User: The target is a fibronectin type-III domain-containing protein from unclassified Bacteroidales.

Target sequence: MRRFTKCTDKDFDVNVRNFNKNLNLYKDTLGIPAEVLDEVAAIENGWKAVFIKVADRKKCTSADIEVKNNYRKTTGSRLADLFDGYVRHNLALTGEMRFAFDLSDPHAAKRRIPPPADKPVLTVSHNAHLELNAVLSRATSERRHGKPEGVTSYEIWIQEGSEPVDEKKLTCYGRYTNTSEIFRFSFTDIGRVVTFVARWVNPRGESGPWSDPVTVSIG

Starting minibinder: SKKKIKKAVEFLVKLIEKAKSFEEASDLFDKFNKKIKKYFPNISKESQIQFMVLLIYYFGILRANSENAEKMIKKHKKKMIKLLEEAS

The two are predicted to dock like this:
Amino acid sequence: MRRFTKCTDKDFDVNVRNFNKNLNLYKDTLGIPAEVLDEVAAIENGWKAVFIKVADRKKCTSADIEVKNNYRKTTGSRLADLFDGYVRHNLALTGEMRFAFDLSDPHAAKRRIPPPADKPVLTVSHNAHLELNAVLSRATSERRHGKPEGVTSYEIWIQEGSEPVDEKKLTCYGRYTNTSEIFRFSFTDIGRVVTFVARWVNPRGESGPWSDPVTVSIG
Amino acid sequence: SKKKIKKAVEFLVKLIEKAKSFEEASDLFDKFNKKIKKYFPNISKESQIQFMVLLIYYFGILRANSENAEKMIKKHKKKMIKLLEEAS
Repeated sequence: MRRFTKCTDKDFDVNVRNFNKNLNLYKDTLGIPAEVLDEVAAIENGWKAVFIKVADRKKCTSADIEVKNNYRKTTGSRLADLFDGYVRHNLALTGEMRFAFDLSDPHAAKRRIPPPADKPVLTVSHNAHLELNAVLSRATSERRHGKPEGVTSYEIWIQEGSEPVDEKKLTCYGRYTNTSEIFRFSFTDIGRVVTFVARWVNPRGESGPWSDPVTVSIG
Repeated sequence: SKKKIKKAVEFLVKLIEKAKSFEEASDLFDKFNKKIKKYFPNISKESQIQFMVLLIYYFGILRANSENAEKMIKKHKKKMIKLLEEAS
């Protein structure tokens, strides 16, 4: 419930983007109707236009905030309904999908799983024009593929500009389950210098230490 | 009148369709939000806000570029027209 209605604007932005991404990724397995995919995409696109103004504190007006609040109220409620109707109780959900949609695993052992102890090794390389390939591996194991024991996902966070990392400047880029992901950028992103950090996340949503940062230029 | 409301919505929709970026669309939303009382002086604050939400969502449909876009566009235009008719 809280992912769309009782969260910050930054959280809403991440959560709507994540919901749209994973609905499209898993649409065939989950049986998501095209109408639902279109509705979620429309909500996200409208949100992008609304969030631009409120994210720029110098240009944000009280009217912009009022419009944003009401858009979120209406669409957040609808997103929650769609999430419940098509994802939360979907019998085709796998464990991987549950973590992708930020759902708790109903079969997770009630054993106490500690927070992840180790940082990931984050590698970011250019894949194709406007594409970055991010790969996470284990820092302390000869088997470098896959996630550590007790880890179900990871987060990528981004800072504008180069190292050193200032935690106040970090924003969440996304949450992922595959340890190799392609990040795609638009033409307007060419020349941006960004710094990525990542951390492992356990089934309870507890995070491990940050990876060493990786700075790249989008291109 | 119903004809004038329908024409106003169609004109606004055409402006939104021509927006080349999310920023252009946002600027158009601001301009209309400031002017809506001029064109619909009896509109309540609630109806104004609801119309703005519908307009933003309509823009979102256009950007989705889906198979169902024509149906969604028609349905949503009717909602916008009806809201302004009831608010008039």

Expert: All the structures and outcomes here are computed, with designs scored at their predicted interfaces, and none is measured.

User: In round one, the binder changes I to Q at position 56 and I to T at position 81. What happens?

Expert: The design scores far below the start, which remains the incumbent. Binder I56 lies against target G46, V50 and Y71, while I81 has no regular partner. The mutant cannot be placed reliably on the target, plausibly because polar glutamine suits that greasy patch poorly, though losing I81 could also disturb the fold.

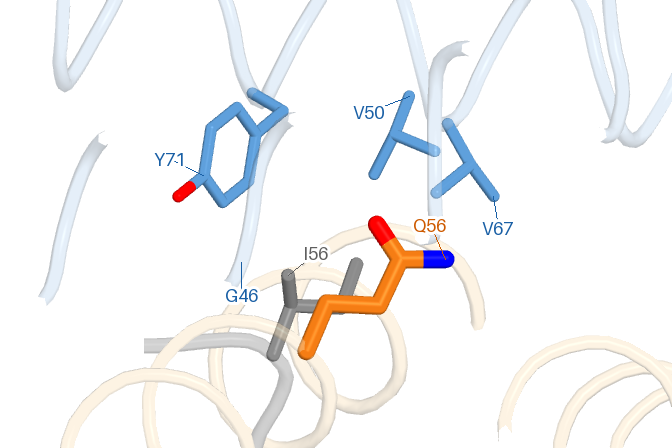
I to Q at position 56 near target G46, V50 and Y71, with the old side chain gray, the new one orange and target residues blue. Throughout, dashed lines are the polar contacts of just the one model drawn; a bond that most other predictions lack is treated as absent in the text.

User: What about S to F at position 26 and I to Q at position 49?

Expert: That pair ranks far worse. Binder S26 hydrogen-bonds to the backbone of target A49; phenylalanine gives up that bond and reaches target V50 and D64, perhaps crowding the interface. On helix 3, binder Q49 keeps target N70 but loses E66.

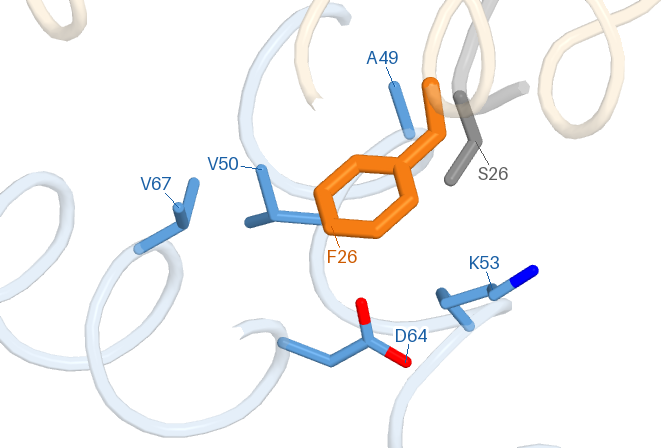
S to F at position 26, with target A49, V50, K53 and D64.

User: And N to Q at position 33 with M to V at position 52?

Expert: This design ranks better and becomes the incumbent, carrying both mutations forward. Binder Q33, like the asparagine, only grazes target A63 and V67. Binder V52 meets target V67, which methionine did not do consistently, and binder I49 now reaches it too. That nonpolar contact may outweigh the loss of binder S26's hydrogen bond and binder D27's salt bridge to target K53.

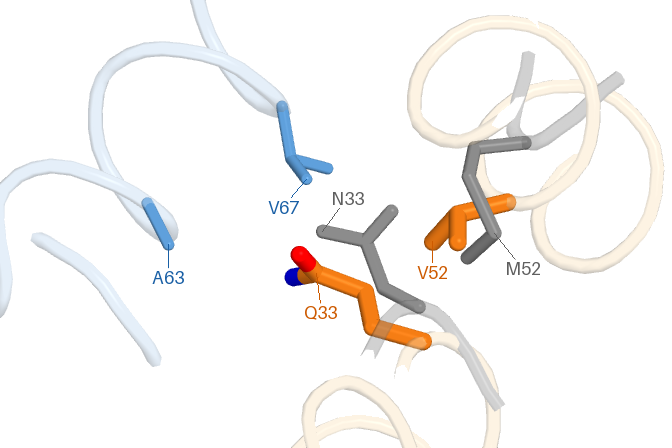
N to Q at position 33 and M to V at position 52, with target A63 and V67.

User: How do K to R at position 75 and K to N at position 82 fare?

Expert: They score about level with the incumbent, which stays. Both positions are on binder helix 4, and neither has a lasting target contact before or after.

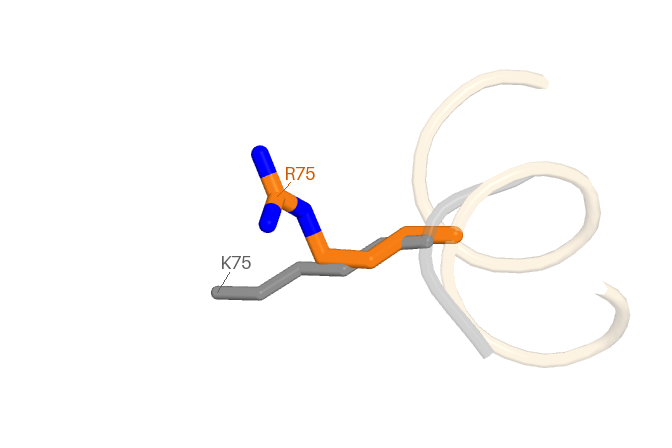
K to R at position 75, with no target residue close enough to draw.

User: What follows from G to P at position 60 and R to F at position 63?

Expert: The result ranks far worse. In the incumbent, binder G60 makes a backbone hydrogen bond to target N45, and binder R63 rests against the same residue. The mutant yields no dependable complex. Proline may distort helix 3 here, although the phenylalanine could also be responsible.

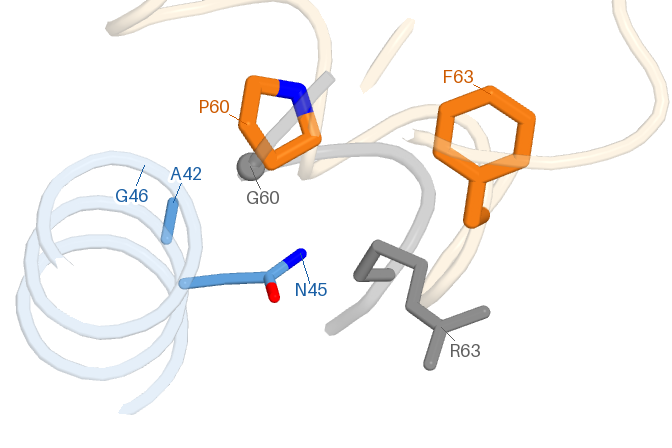
G to P at position 60 and R to F at position 63, with target A42, N45 and G46.

User: Suppose we take D to E at position 30 and Y to N at position 57?

Expert: The design scores below the incumbent. Binder E30 trades the aspartate's salt bridge with target K53 for a hydrogen bond to target T61, and remains near the negative target D64. Binder N57 hydrogen-bonds to target Y71 but gives up the tyrosine's cover of target A42 and I43. Binder I49 and V52 also leave target V67, so the new polar bonds seem insufficient compensation.

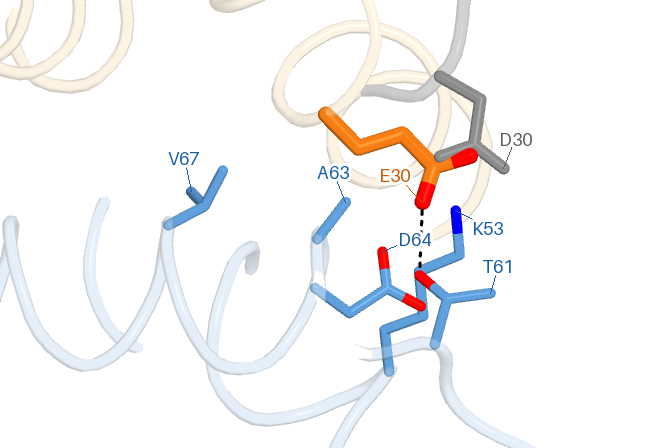
D to E at position 30, with target K53, T61 and D64.

User: What do S to M at position 26 and F to Y at position 29 do?

Expert: Together they rank far worse. Both sit on binder helix 2, where S26 touches target A49 and K53, and F29 touches those and V50. No trustworthy arrangement is predicted for the mutant. A longer side chain beside an added hydroxyl may overfill this space.

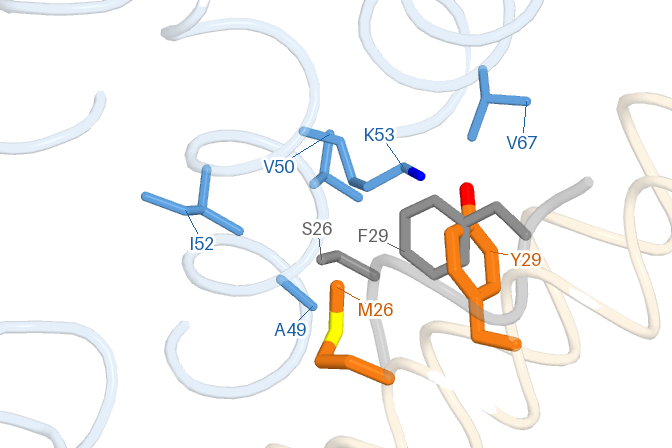
S to M at position 26 and F to Y at position 29, with target A49, V50 and K53.

User: How about F to S at position 22 and A to E at position 64?

Expert: This lands far below the incumbent. Binder F22 lies along target N45 and K48, whereas serine meets only target A49. Binder E64 keeps the alanine's contact with target A41 and hydrogen-bonds to target N45, but brings a negative charge close to target D38. Repulsion is a plausible cost, and binder S66 also stops resting against D38.

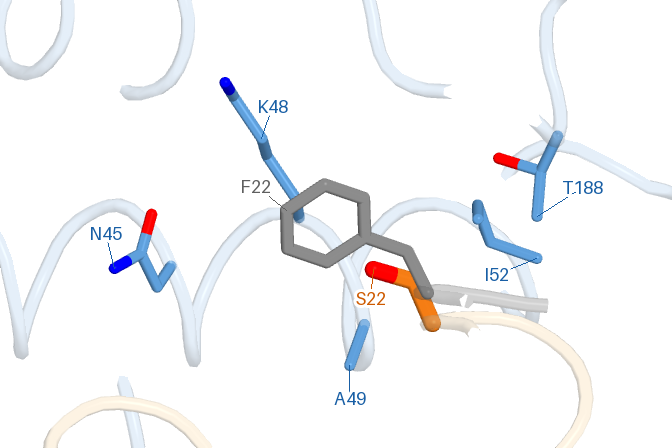
F to S at position 22, with target N45, K48 and A49.

User: And S to R at position 66 with M to K at position 72?

Expert: The pair scores far below the incumbent. Binder S66, in a loop, and M72, on helix 4, both sit against target D38. The arginine finds no stable partner, and the lysine only skims target E35, D38 and E39. Positive charge looks complementary to this acidic patch, but apparently cannot replace a close fit.

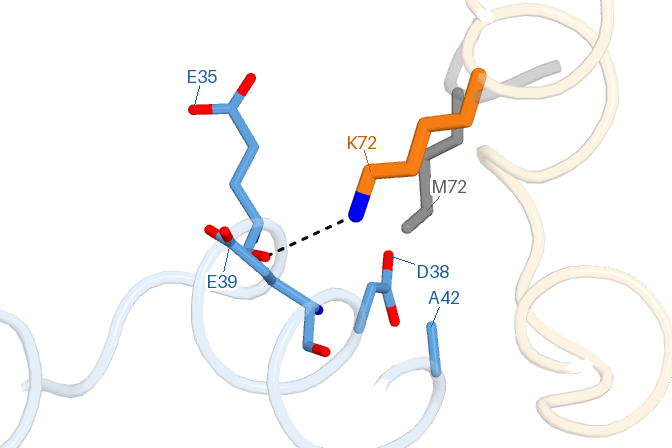
M to K at position 72, with target E35, D38 and E39.

User: What comes of F to P at position 22 and I to A at position 49?

Expert: The ranking hardly moves, and the incumbent stands. Binder P22 touches target A49 and I52 instead of N45 and K48. Binder A49 retains target N70 but loses E66 and V67. Gains elsewhere may compensate: binder F29 reaches target V67, and binder Q50 hydrogen-bonds to target T74.

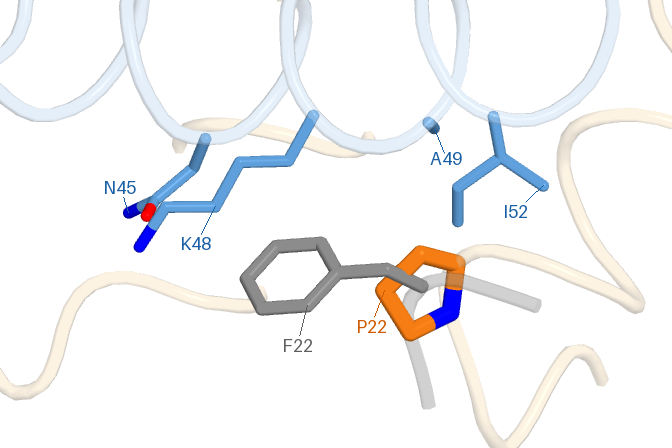
F to P at position 22, with target N45, K48, A49 and I52.

User: What about K to N at position 45 and V to Y at position 52?

Expert: That design ranks far worse. In the incumbent, binder K45 only brushes target E66, while binder V52 fits against target V67. The mutant's placement is too uncertain to read contacts from. Tyrosine's rigid ring may not fit there, though removing a positive charge near E66 could contribute.

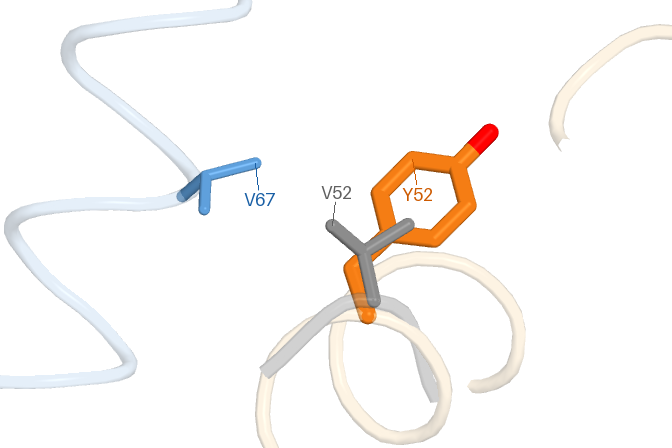
V to Y at position 52, beside target V67.

User: How do F to I at position 29 and Q to D at position 33 compare?

Expert: They score far below the incumbent. Binder F29 spans target A49, V50 and K53, but isoleucine makes only a glancing contact with A49, suggesting it lacks the reach. Binder D33 stays marginally in touch with target A63 and loses the glutamine's faint contact with target V67.

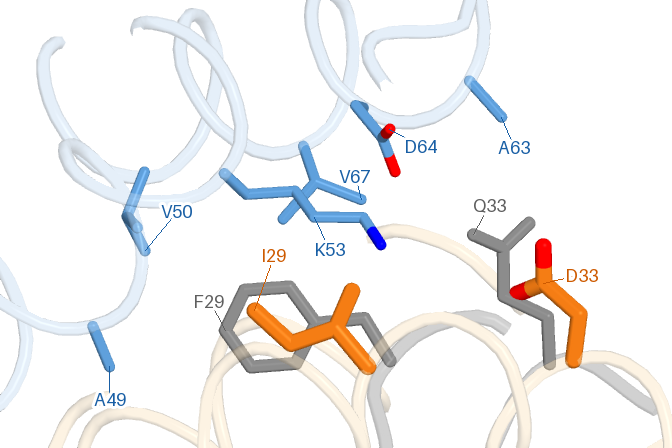
F to I at position 29 and Q to D at position 33, with target A49, V50, K53, A63 and V67.

User: And F to M at position 29 with E to K at position 46?

Expert: This scores above the incumbent and replaces it, so both mutations stay. Binder M29 keeps target K53 and exchanges A49 and V50 for D64 and V67. Binder S26 now hydrogen-bonds to the backbone of target A49 and K53, so the flexible methionine may let helix 2 settle more closely. Binder position 46 has no consistent target contact either way, but its charge reversal could still help.

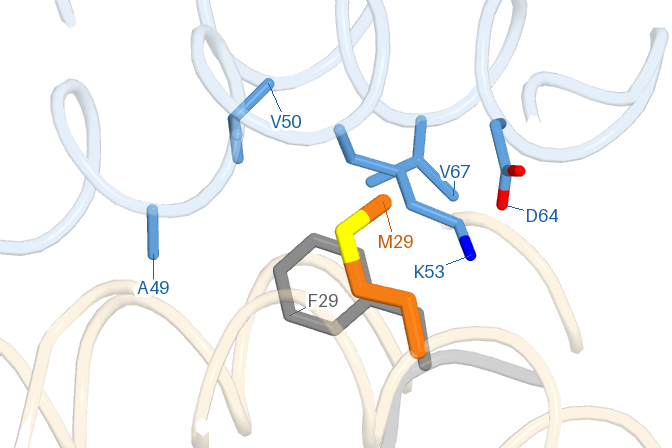
F to M at position 29, with target A49, V50, K53, D64 and V67.

User: What happens with F to P at position 22 and S to A at position 26?

Expert: The design ranks about even, leaving the incumbent in place. Binder P22 keeps target K48 and swaps N45 for A49. Binder A26 loses the serine's hydrogen bonds but nestles against target A49, I52 and K53. Small size may therefore matter more here than the hydroxyl.

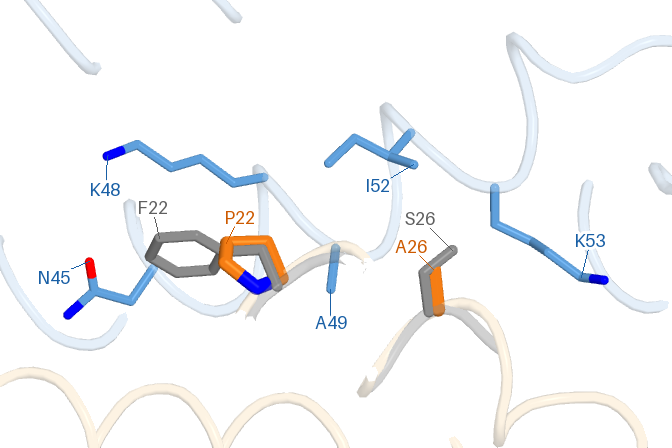
F to P at position 22 and S to A at position 26, with target K48, A49, I52 and K53.

User: What if those become F to Y at position 22 and S to N at position 26?

Expert: That combination ranks far worse. Binder Y22 leaves target N45 and lies along K48, A49 and I52. Binder N26 keeps the hydrogen bond to target A49 but loses the one to K53, and binder M29 loses target K53 and D64. The larger asparagine may displace helix 2, though the tyrosine's role is unresolved.

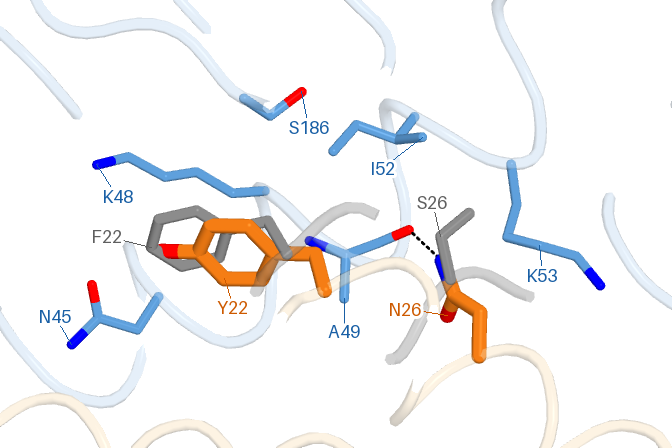
F to Y at position 22 and S to N at position 26, with target K48, A49, I52 and K53.

User: How does F to P at position 22 do with E to R at position 86?

Expert: It scores much the same as the incumbent, which is kept. Binder P22 again touches target K48 and A49 rather than N45, and binder position 86 has no regular partner with either charge. The ring at position 22 appears dispensable.

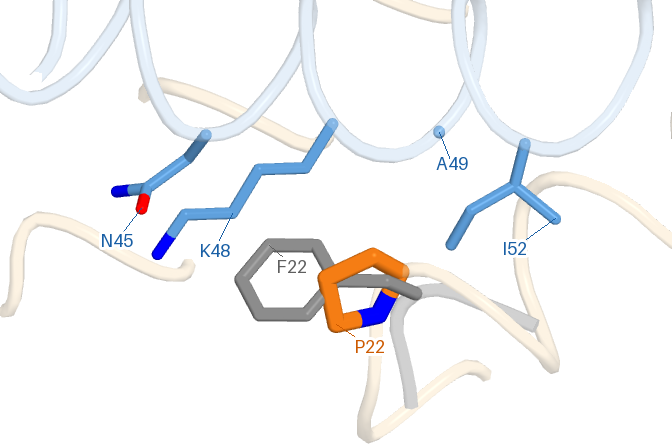
F to P at position 22, with target N45, K48 and A49.

User: And F to M at position 22 with D to G at position 30?

Expert: These fall far below the incumbent. Binder M22 keeps target N45 and K48 and adds A49 and I52. Binder G30 escapes the like charge of target D64 but forfeits the salt bridge to target K53. That loss, or glycine loosening helix 2, is the likelier cause.

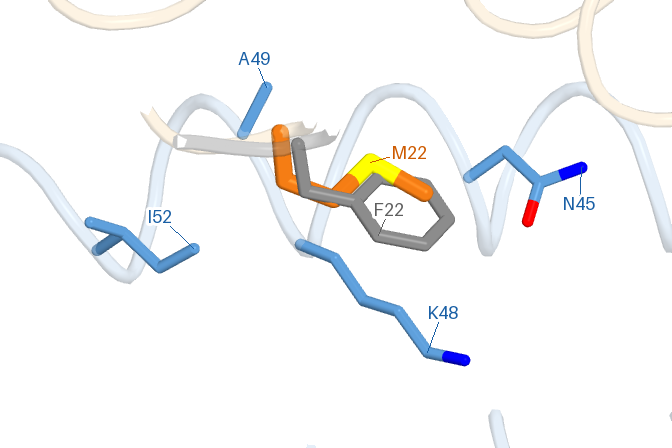
F to M at position 22, with target N45, K48, A49 and I52.

User: What about A to P at position 25 and A to S at position 64?

Expert: The design ranks far worse and is not kept. Binder P25 touches target A49 more firmly than alanine does, but binder S26 loses its contact and hydrogen bond there, suggesting that proline distorts helix 2. Binder S64, like the alanine, only skirts target A41, A42 and N45, which explains little.

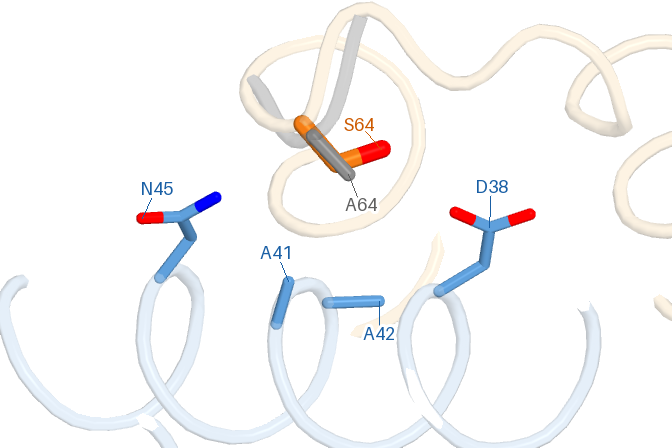
A to S at position 64, with target D38, A41, A42 and N45.

User: Which design comes out best, and what does this target want?

Expert: The best is the incumbent from round thirteen, which ranks far better than the start and has a confidently predicted interface. It carries F to M at position 29, N to Q at position 33, E to K at position 46 and M to V at position 52.

Its sequence: SKKKIKKAVEFLVKLIEKAKSFEEASDLMDKFQKKIKKYFPNISKKSQIQFVVLLIYYFGILRANSENAEKMIKKHKKKMIKLLEEAS

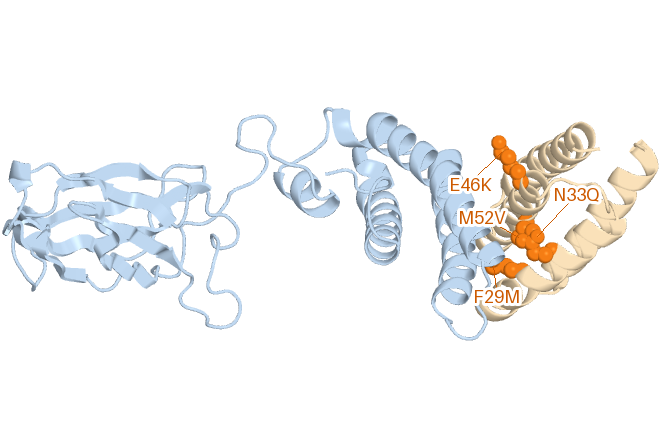
The whole final complex, with the target pale blue, the binder pale orange and side chains that differ from the start as orange spheres.

Since mutations come in pairs, single-position preferences are inferences. The predictions favor a nonpolar face on binder helix 3: I49, V52 and V53 around target V67, I56 against target G46 and V50, and Y57 over target A42 and I43. Binder G60 and R63 meet target N45, while binder S66, N68 and M72 surround target D38.

On binder helix 2, they favor small serine or alanine at position 26, flexible methionine at 29 reaching target V67, and aspartate at 30 paired with target K53. Binder position 22 accepts phenylalanine or proline, and positions 75, 82 and 86 appear tolerant.

They disfavor larger residues at binder position 26, tyrosine at 52, polar replacements at 56 and 57, and proline at 25 or 60. Near target D38, they disfavor both an added acid at binder position 64 and long basic side chains replacing the close contacts at 66 and 72.